# Side-chain changes in a minibinder against an Arenibacter response regulator

The target is a response regulator from Arenibacter, possibly a single domain of the protein.

Target sequence: MKEIPNILLADDDPDDCMFFREALVELSLSAQLTFVNDGEKLIDLLINGTTDLPDILFLDLNMPIKNGVECLTEIKSIEKLKRIPVVIISTSYDSTSADELYRLGAAYYIQKPIGFSQLQDLIFRAIKLVTNKNITRPDKVDFLLSEQ

Starting binder sequence: SLEELFAKIFAPIFKRFIKKGDVSFDELMEIFNNVLASFEEITADEDLSEEEAEEKFEKIAERYLRYFFKRKRKQ

The predicted pose of the binder on its target:
Amino acid sequence: MKEIPNILLADDDPDDCMFFREALVELSLSAQLTFVNDGEKLIDLLINGTTDLPDILFLDLNMPIKNGVECLTEIKSIEKLKRIPVVIISTSYDSTSADELYRLGAAYYIQKPIGFSQLQDLIFRAIKLVTNKNITRPDKVDFLLSEQ
Amino acid sequence: SLEELFAKIFAPIFKRFIKKGDVSFDELMEIFNNVLASFEEITADEDLSEEEAEEKFEKIAERYLRYFFKRKRKQ
Repeated sequence: MKEIPNILLADDDPDDCMFFREALVELSLSAQLTFVNDGEKLIDLLINGTTDLPDILFLDLNMPIKNGVECLTEIKSIEKLKRIPVVIISTSYDSTSADELYRLGAAYYIQKPIGFSQLQDLIFRAIKLVTNKNITRPDKVDFLLSEQ
Repeated sequence: SLEELFAKIFAPIFKRFIKKGDVSFDELMEIFNNVLASFEEITADEDLSEEEAEEKFEKIAERYLRYFFKRKRKQ
């Protein structure tokens, strides 16, 4: 099994951050979880923070100050950051926006499901694909993680 | 019993959120079944008193219902 992954969540909604943490706890997944609540703080943490970059970044699209698309673009333009696997997580899905995010280098896209069980399953699958199987550039048809 | 978990614990918690009134019976039962599945998985190897089991079920039910209504919020 994988060592303890460093997981970073960028999401400005405190309830969604709480649910994400609860999903990991209920999965009994041993992981280190860090939160940031806006895009400017995210970029600052990655550039100026500790030397330990996350093993996977879950990135909400709708954040204040610097939105998720702007963050993804900047991360993928910076040499030391571009290897960070980025999983988009958003309340909505739009195929045009998803195509752009894929081209920008996002690994997977999660639409926030209506049920907590589904949220757990999608988070677990993303972590397993990225940190255990090292699949960070899937075929486009596999970009959207959907319920099984 | 399942009837007691539903009537005693799950339904009262659900009623605290029902102010929207937008939940179908199928959605309600799906949430309940998912709570049951999570409860059974989490407690599979535990020897819990009835009170301890009810408390754990209540916490799981509240989490699942709070998340569901967060997503279903009215614009």

Nothing here was measured: all structures and effects on binding are computed predictions.

## Round 1: I60E/K70L/K72E

With I60E/K70L/K72E, all in binder helix 3, the modelled interface deteriorates severely. The variant has no reliable placement on the target. In the starting design, K70 forms salt bridges with target D13 and D15 and rests against D15 and F19, while I60 only grazes target E26 and K72 makes no consistent contact. Leucine cannot pair with the aspartates, and the new glutamates add negative charge to a helix facing an acidic surface. Either could contribute, but the changes are not tested separately. The starting design remains the baseline.

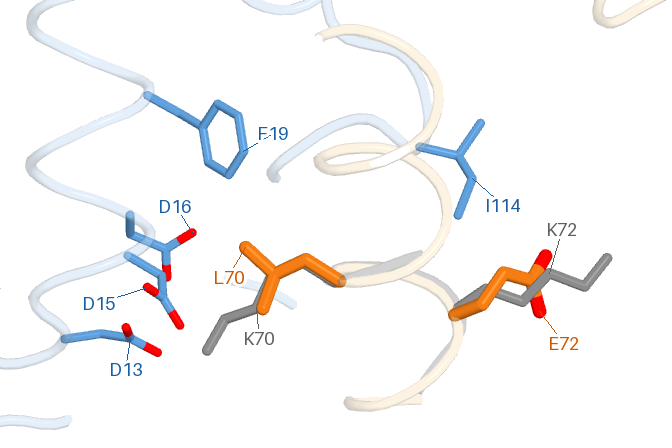
Binder changes K70L and K72E with target D13, D15, D16, F19 and I114, showing old side chains in gray, new ones in orange and target residues in blue. In every panel, a dashed line is a polar contact in that particular model; some don't hold up in repeat predictions, and the text doesn't count them.

## Round 2: Y64L

Y64L, in helix 3, is predicted to impair binding. The tyrosine hydrogen-bonds to target E26 and Q120 and lies against F116 and S117. Leucine, shorter and without a polar group, keeps only the F116 contact, and binder N34 also loses its contact with target S117. A purely aliphatic side chain may be a poor match for this partly polar site. The change is discarded.

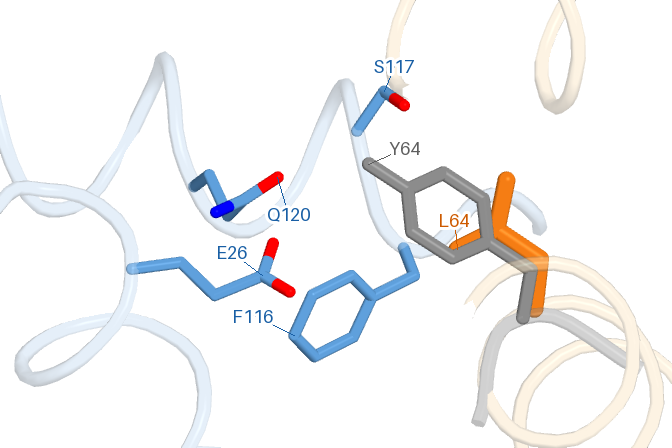
Y64L with target E26, F116, S117 and Q120.

## Round 3: A53Q

The binder is predicted to bind worse with A53Q. Neither residue at this helix 3 position contacts the target consistently, but the contacts of helix 2 shift. Binder N34 trades its contact with target S117 for a hydrogen bond to Q118, and binder S38 and I42 both disengage from target E26. The larger glutamine may disturb how the helices sit together. A53 is retained.

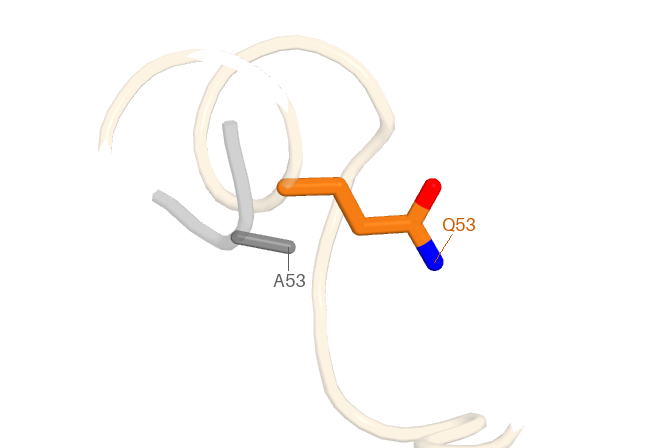
A53Q, with no target residue close enough to draw.

## Round 4: F25P

F25P leaves predicted binding about the same. Position 25, in helix 2, has no regular contact with the target as phenylalanine or proline. Binder N34 loses its contact with target S117, apparently at little cost. The baseline stands.

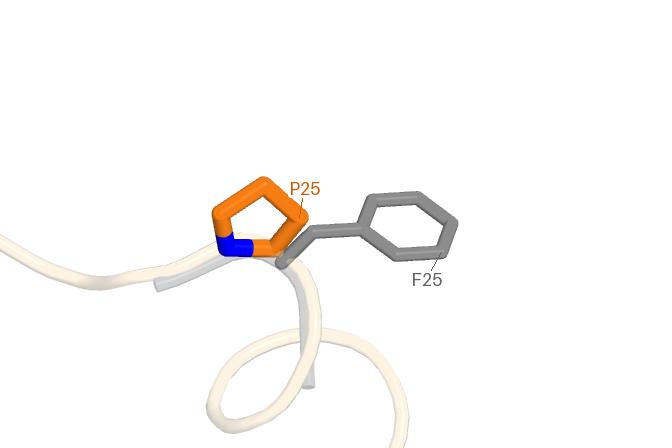
F25P, with no target residue within drawing range.

## Round 5: D26A/R71Q/K74R

The modelled interface improves with D26A/R71Q/K74R. In helix 3, R71 forms a salt bridge with target D16 and lies along K112, P113 and I114, which puts its positive charge near that of K112. Q71 keeps only the I114 contact. Meanwhile R74, replacing a lysine with no consistent contact, forms salt bridges with target D13 and D16 and touches T91, although it too is near K112. Binder position 26, in helix 2, stays out of the interface.

The charge pairing thus moves roughly one turn along the helix, where the broad guanidinium group of arginine may reach the aspartates more favorably. No change can be credited alone, and all three enter the baseline.

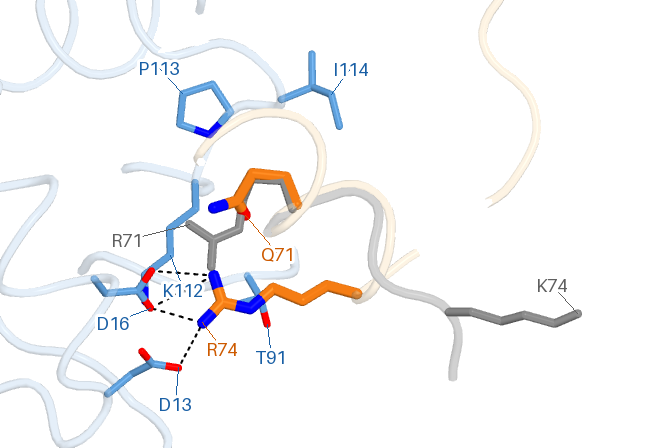
R71Q and K74R with target D13, D16, T91, K112, P113 and I114.

## Round 6: R63Q/F68Y/R74S

R63Q/F68Y/R74S, all in helix 3, is predicted to impair binding severely. Q63 still touches target F116, but it offers only neutral hydrogen bonds to E22 and E26 where arginine made salt bridges. S74 loses the salt bridges to target D13 and D16 and the contact with T91. Y68 rests on target I114 just as phenylalanine does.

Elsewhere, binder S38, I42 and Y64 all lose their contacts with target E26. A new salt bridge from binder K70 to target D16 and a contact between Y64 and target G115 do not make up the deficit. Removing positive charge from both acidic patches is the likeliest cause, though the share of each change is unknown. None is kept.

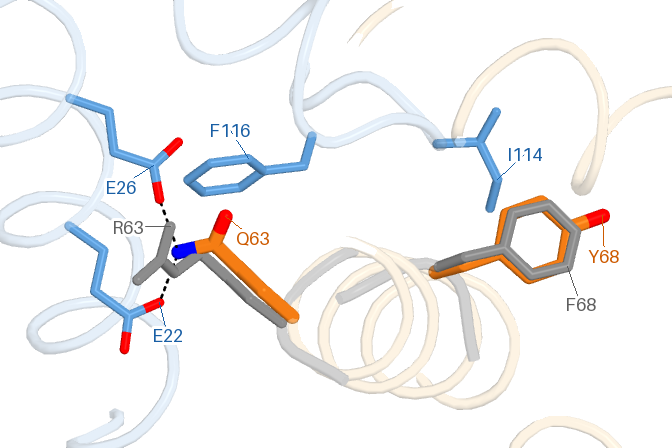
R63Q and F68Y with target E22, E26, I114 and F116.

## Round 7: E30K/N34D/E41F

With E30K/N34D/E41F in helix 2, the design is predicted to bind better. The contacts offer little explanation. Position 30 grazes target Q118 before and after, D34 touches S117 more lightly than asparagine did, and F41 just reaches target E26, which E41 did not. Binder K70 also loses its contact with target F19. The combination makes the binder less negative overall, which may suit the acidic target, but that is an inference. All three changes are carried forward.

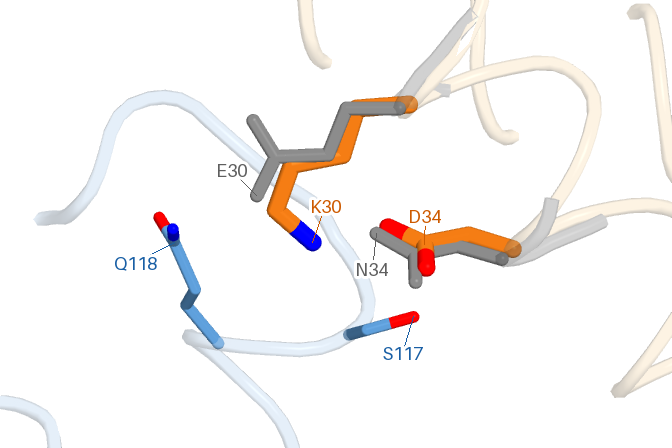
N34D and E30K with target S117 and Q118.

## Round 8: Y64D

Predicted binding is essentially unchanged by Y64D. Aspartate gives up the tyrosine's hydrogen bonds to target E26 and Q120 and its contact with S117, keeping only F116, while binder D34 gains a hydrogen bond to target Q118. Leucine lost the same contacts in round 2 and fared worse, so their loss alone does not explain that result. The polarity of aspartate or the different baseline may matter. Y64 stays.

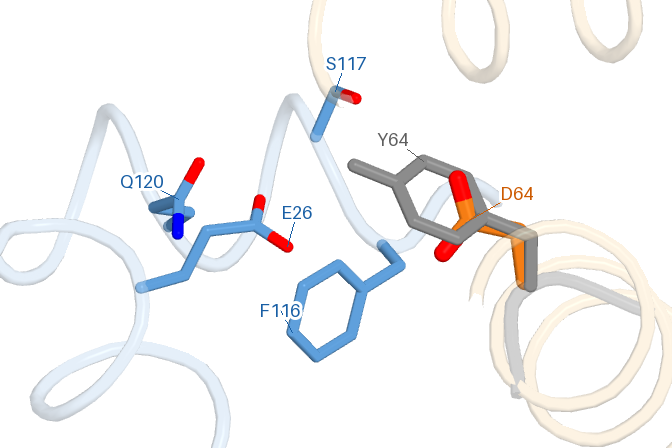
Y64D with target E26, F116, S117 and Q120.

## Round 9: L5V

L5V has no appreciable effect on the modelled interface. This helix 1 position makes no consistent target contact with either side chain, and the smaller, branched valine appears to be tolerated. The change is not adopted.

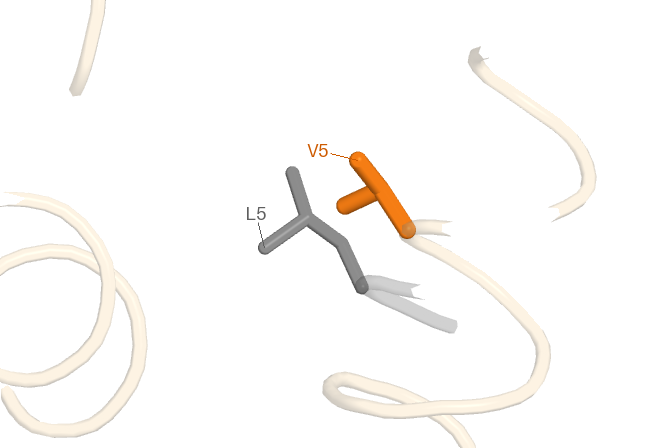
L5V, with no target residue near enough to show.

## Round 10: F14A

F14A is predicted to improve binding. Neither phenylalanine nor alanine at this helix 1 position engages the target, so the contacts do not explain the gain. Removing a bulky ring could let the binder's helices settle differently, though this is conjecture. The variant becomes the baseline.

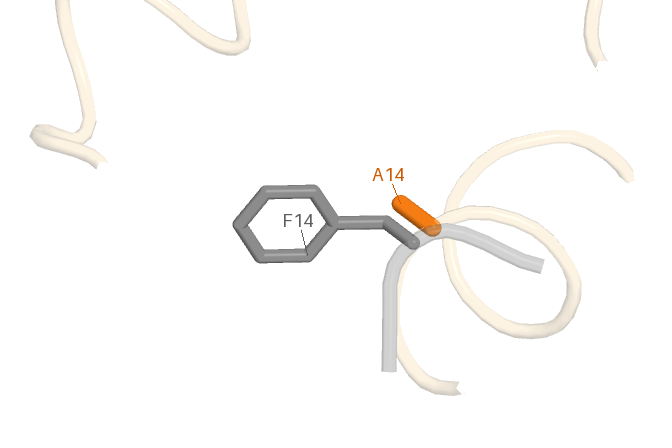
F14A, with no target residue close enough to draw.

## Round 11: I9V/N33D/D45G

The modelled interface holds steady with I9V/N33D/D45G. The positions lie in helix 1, helix 2 and a loop, respectively, and none contacts the target consistently before or after. One acidic residue is added and another removed, preserving the net charge. The baseline is unchanged.

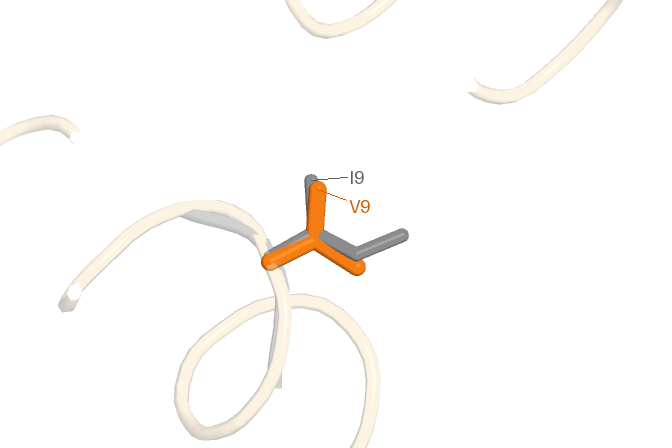
I9V, with no target residue within drawing range.

## Round 12: F25P/S49T/Y64D

F25P/S49T/Y64D is predicted to bind about as well as the baseline. Position 25 in helix 2 and position 49 in a loop remain out of contact. D64 again keeps only target F116, and a hydrogen bond that binder D34 makes to target S117 in the current baseline disappears. No new bond to target Q118 appears this time, suggesting that aspartate at 64 is tolerated without it. The changes are dropped.

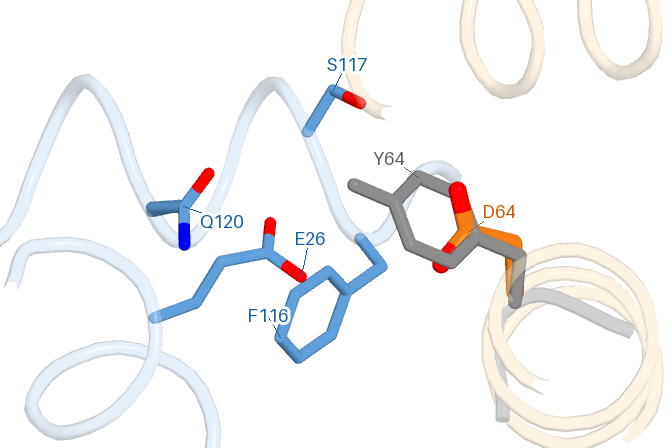
Y64D with target E26, F116, S117 and Q120.

## Round 13: I42V

I42V, in helix 2, makes little difference to predicted binding. Valine is one carbon smaller than isoleucine but still rests against target E26. The hydrogen bond from binder D34 to target S117 is lost, as is a baseline contact between binder K72 and target I114, and neither seems essential. I42 remains.

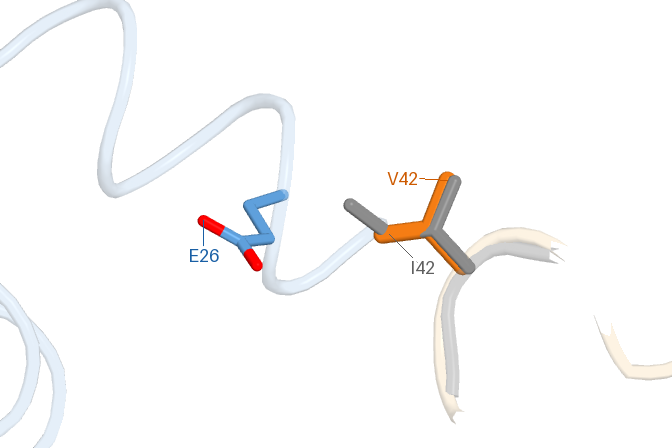
I42V with target E26.

## Round 14: K15R/I42V/Y64D

Combining K15R/I42V/Y64D neither improves nor impairs predicted binding appreciably. Binder position 15, in helix 1, stays out of contact, V42 keeps target E26, and D64 keeps only F116. Binder D34 switches its hydrogen bond from target S117 to Q118, and binder Y67 no longer rests against target P113. Binder R63 loses its salt bridge to target E22 but gains contact with F19, and its pairing with E26 persists. The interface appears to absorb this rearrangement, and the baseline stands.

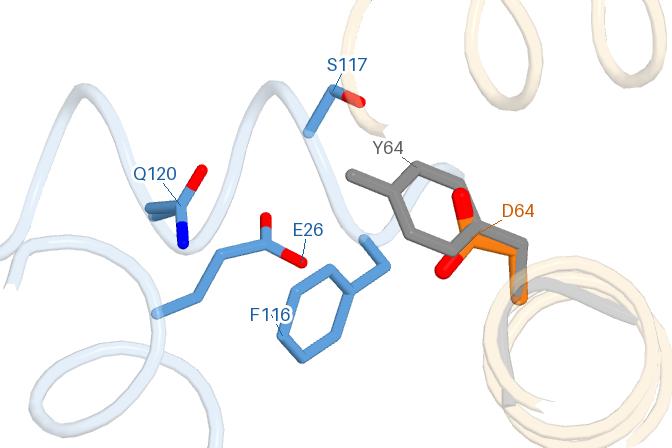
Y64D with target E26, F116, S117 and Q120.

## Round 15: V23A

With V23A, predicted binding stays level. This loop position has no regular target contact at either size. The hydrogen bond from binder D34 to target S117 again disappears without evident cost. The change is set aside.

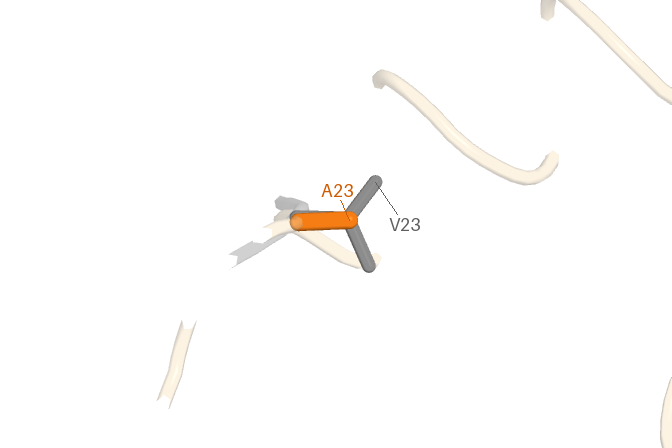
V23A, with no target residue near enough to show.

## Round 16: K19R

K19R leaves the modelled interface much as it was. The change preserves a positive charge in binder helix 1, where neither side chain engages the target. Lysine is retained.

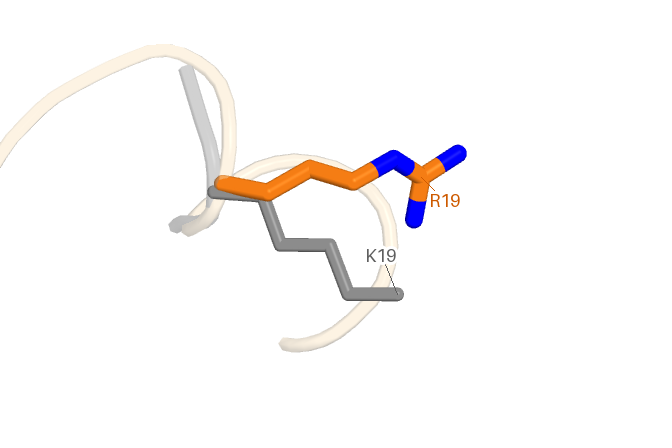
K19R, with no target residue close enough to draw.

## Round 17: S49T

On its own, S49T is neutral for predicted binding. Threonine adds a methyl group at a loop position that remains outside the interface, consistent with round 12. It is not carried forward.

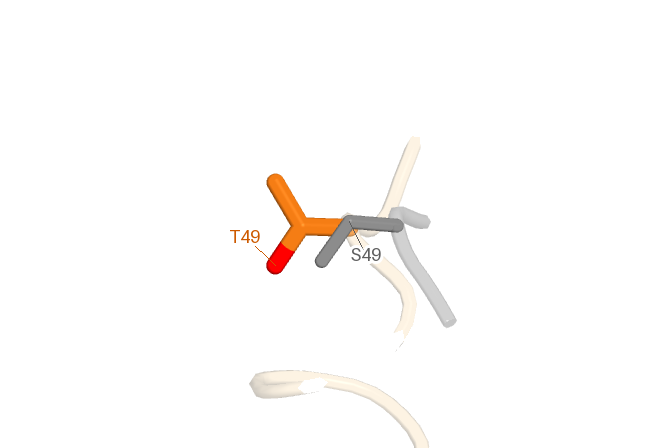
S49T, with no target residue within drawing range.

## Round 18: M29V/N33D/E55Q

M29V/N33D/E55Q yields about the same predicted binding as the baseline. Positions 29 and 33 in helix 2 and position 55 in helix 3 make no consistent target contact before or after. Binder D34 and K72 lose their hydrogen bond to target S117 and contact with I114, respectively, again suggesting that these are dispensable. The baseline is kept.

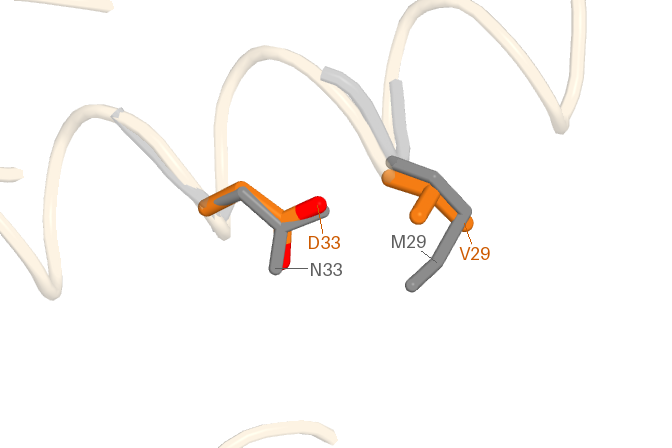
M29V and N33D, with no target residue near enough to show.

## Final design

The best design is the round 10 variant, carrying F14A/D26A/E30K/N34D/E41F/R71Q/K74R. It is predicted to bind much better than the starting design, and its interface is modelled with confidence.

Final binder sequence: SLEELFAKIFAPIAKRFIKKGDVSFAELMKIFNDVLASFEFITADEDLSEEEAEEKFEKIAERYLRYFFKQKRRQ

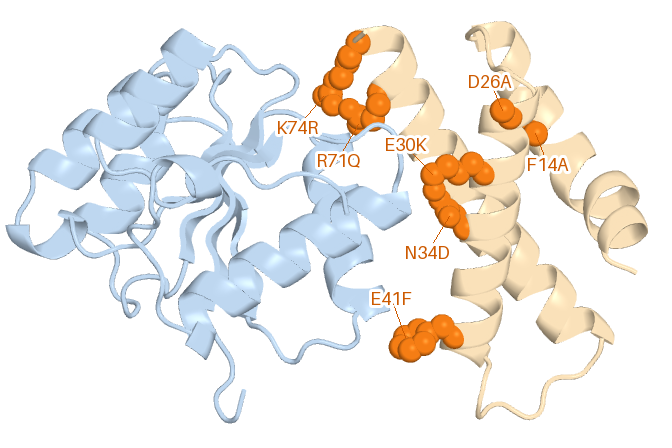
The final complex, with the target in pale blue, the binder in pale orange and side chains that differ from the start as orange spheres.

## What the predictions favor

The predictions favor a helix that places long, positive side chains against both acidic patches of the target. Binder R63 pairs with target E22 and E26, while binder K70 and R74 cover target D13, D15 and D16. Neutral glutamine at 71 fits alongside R74, near the target's positive K112.

Between these patches, aromatic side chains meet a largely nonpolar surface. Binder Y67 lies against target F19, P113 through F116, and L119, and hydrogen-bonds to the P113 backbone. Binder F68 covers target I114, and the long side chain of binder R66 rests on target M18 and F19. Positions 66 and 67 are never varied, so their importance is inferred from contacts alone.

The edge is more permissive. Position 64 accepts tyrosine or aspartate, and position 42 accepts isoleucine or valine. Binder S38 supplies a hydrogen bond to target E26, while the bond from binder D34 to target S117 appears optional.

The predictions argue against removing positive charge at 63, 70 and 74, although that evidence comes from combined changes, and against leucine at 64 or glutamine at 53. Most changes away from the interface are neutral, but alanine is favored over the larger residue tested at both 14 and 53.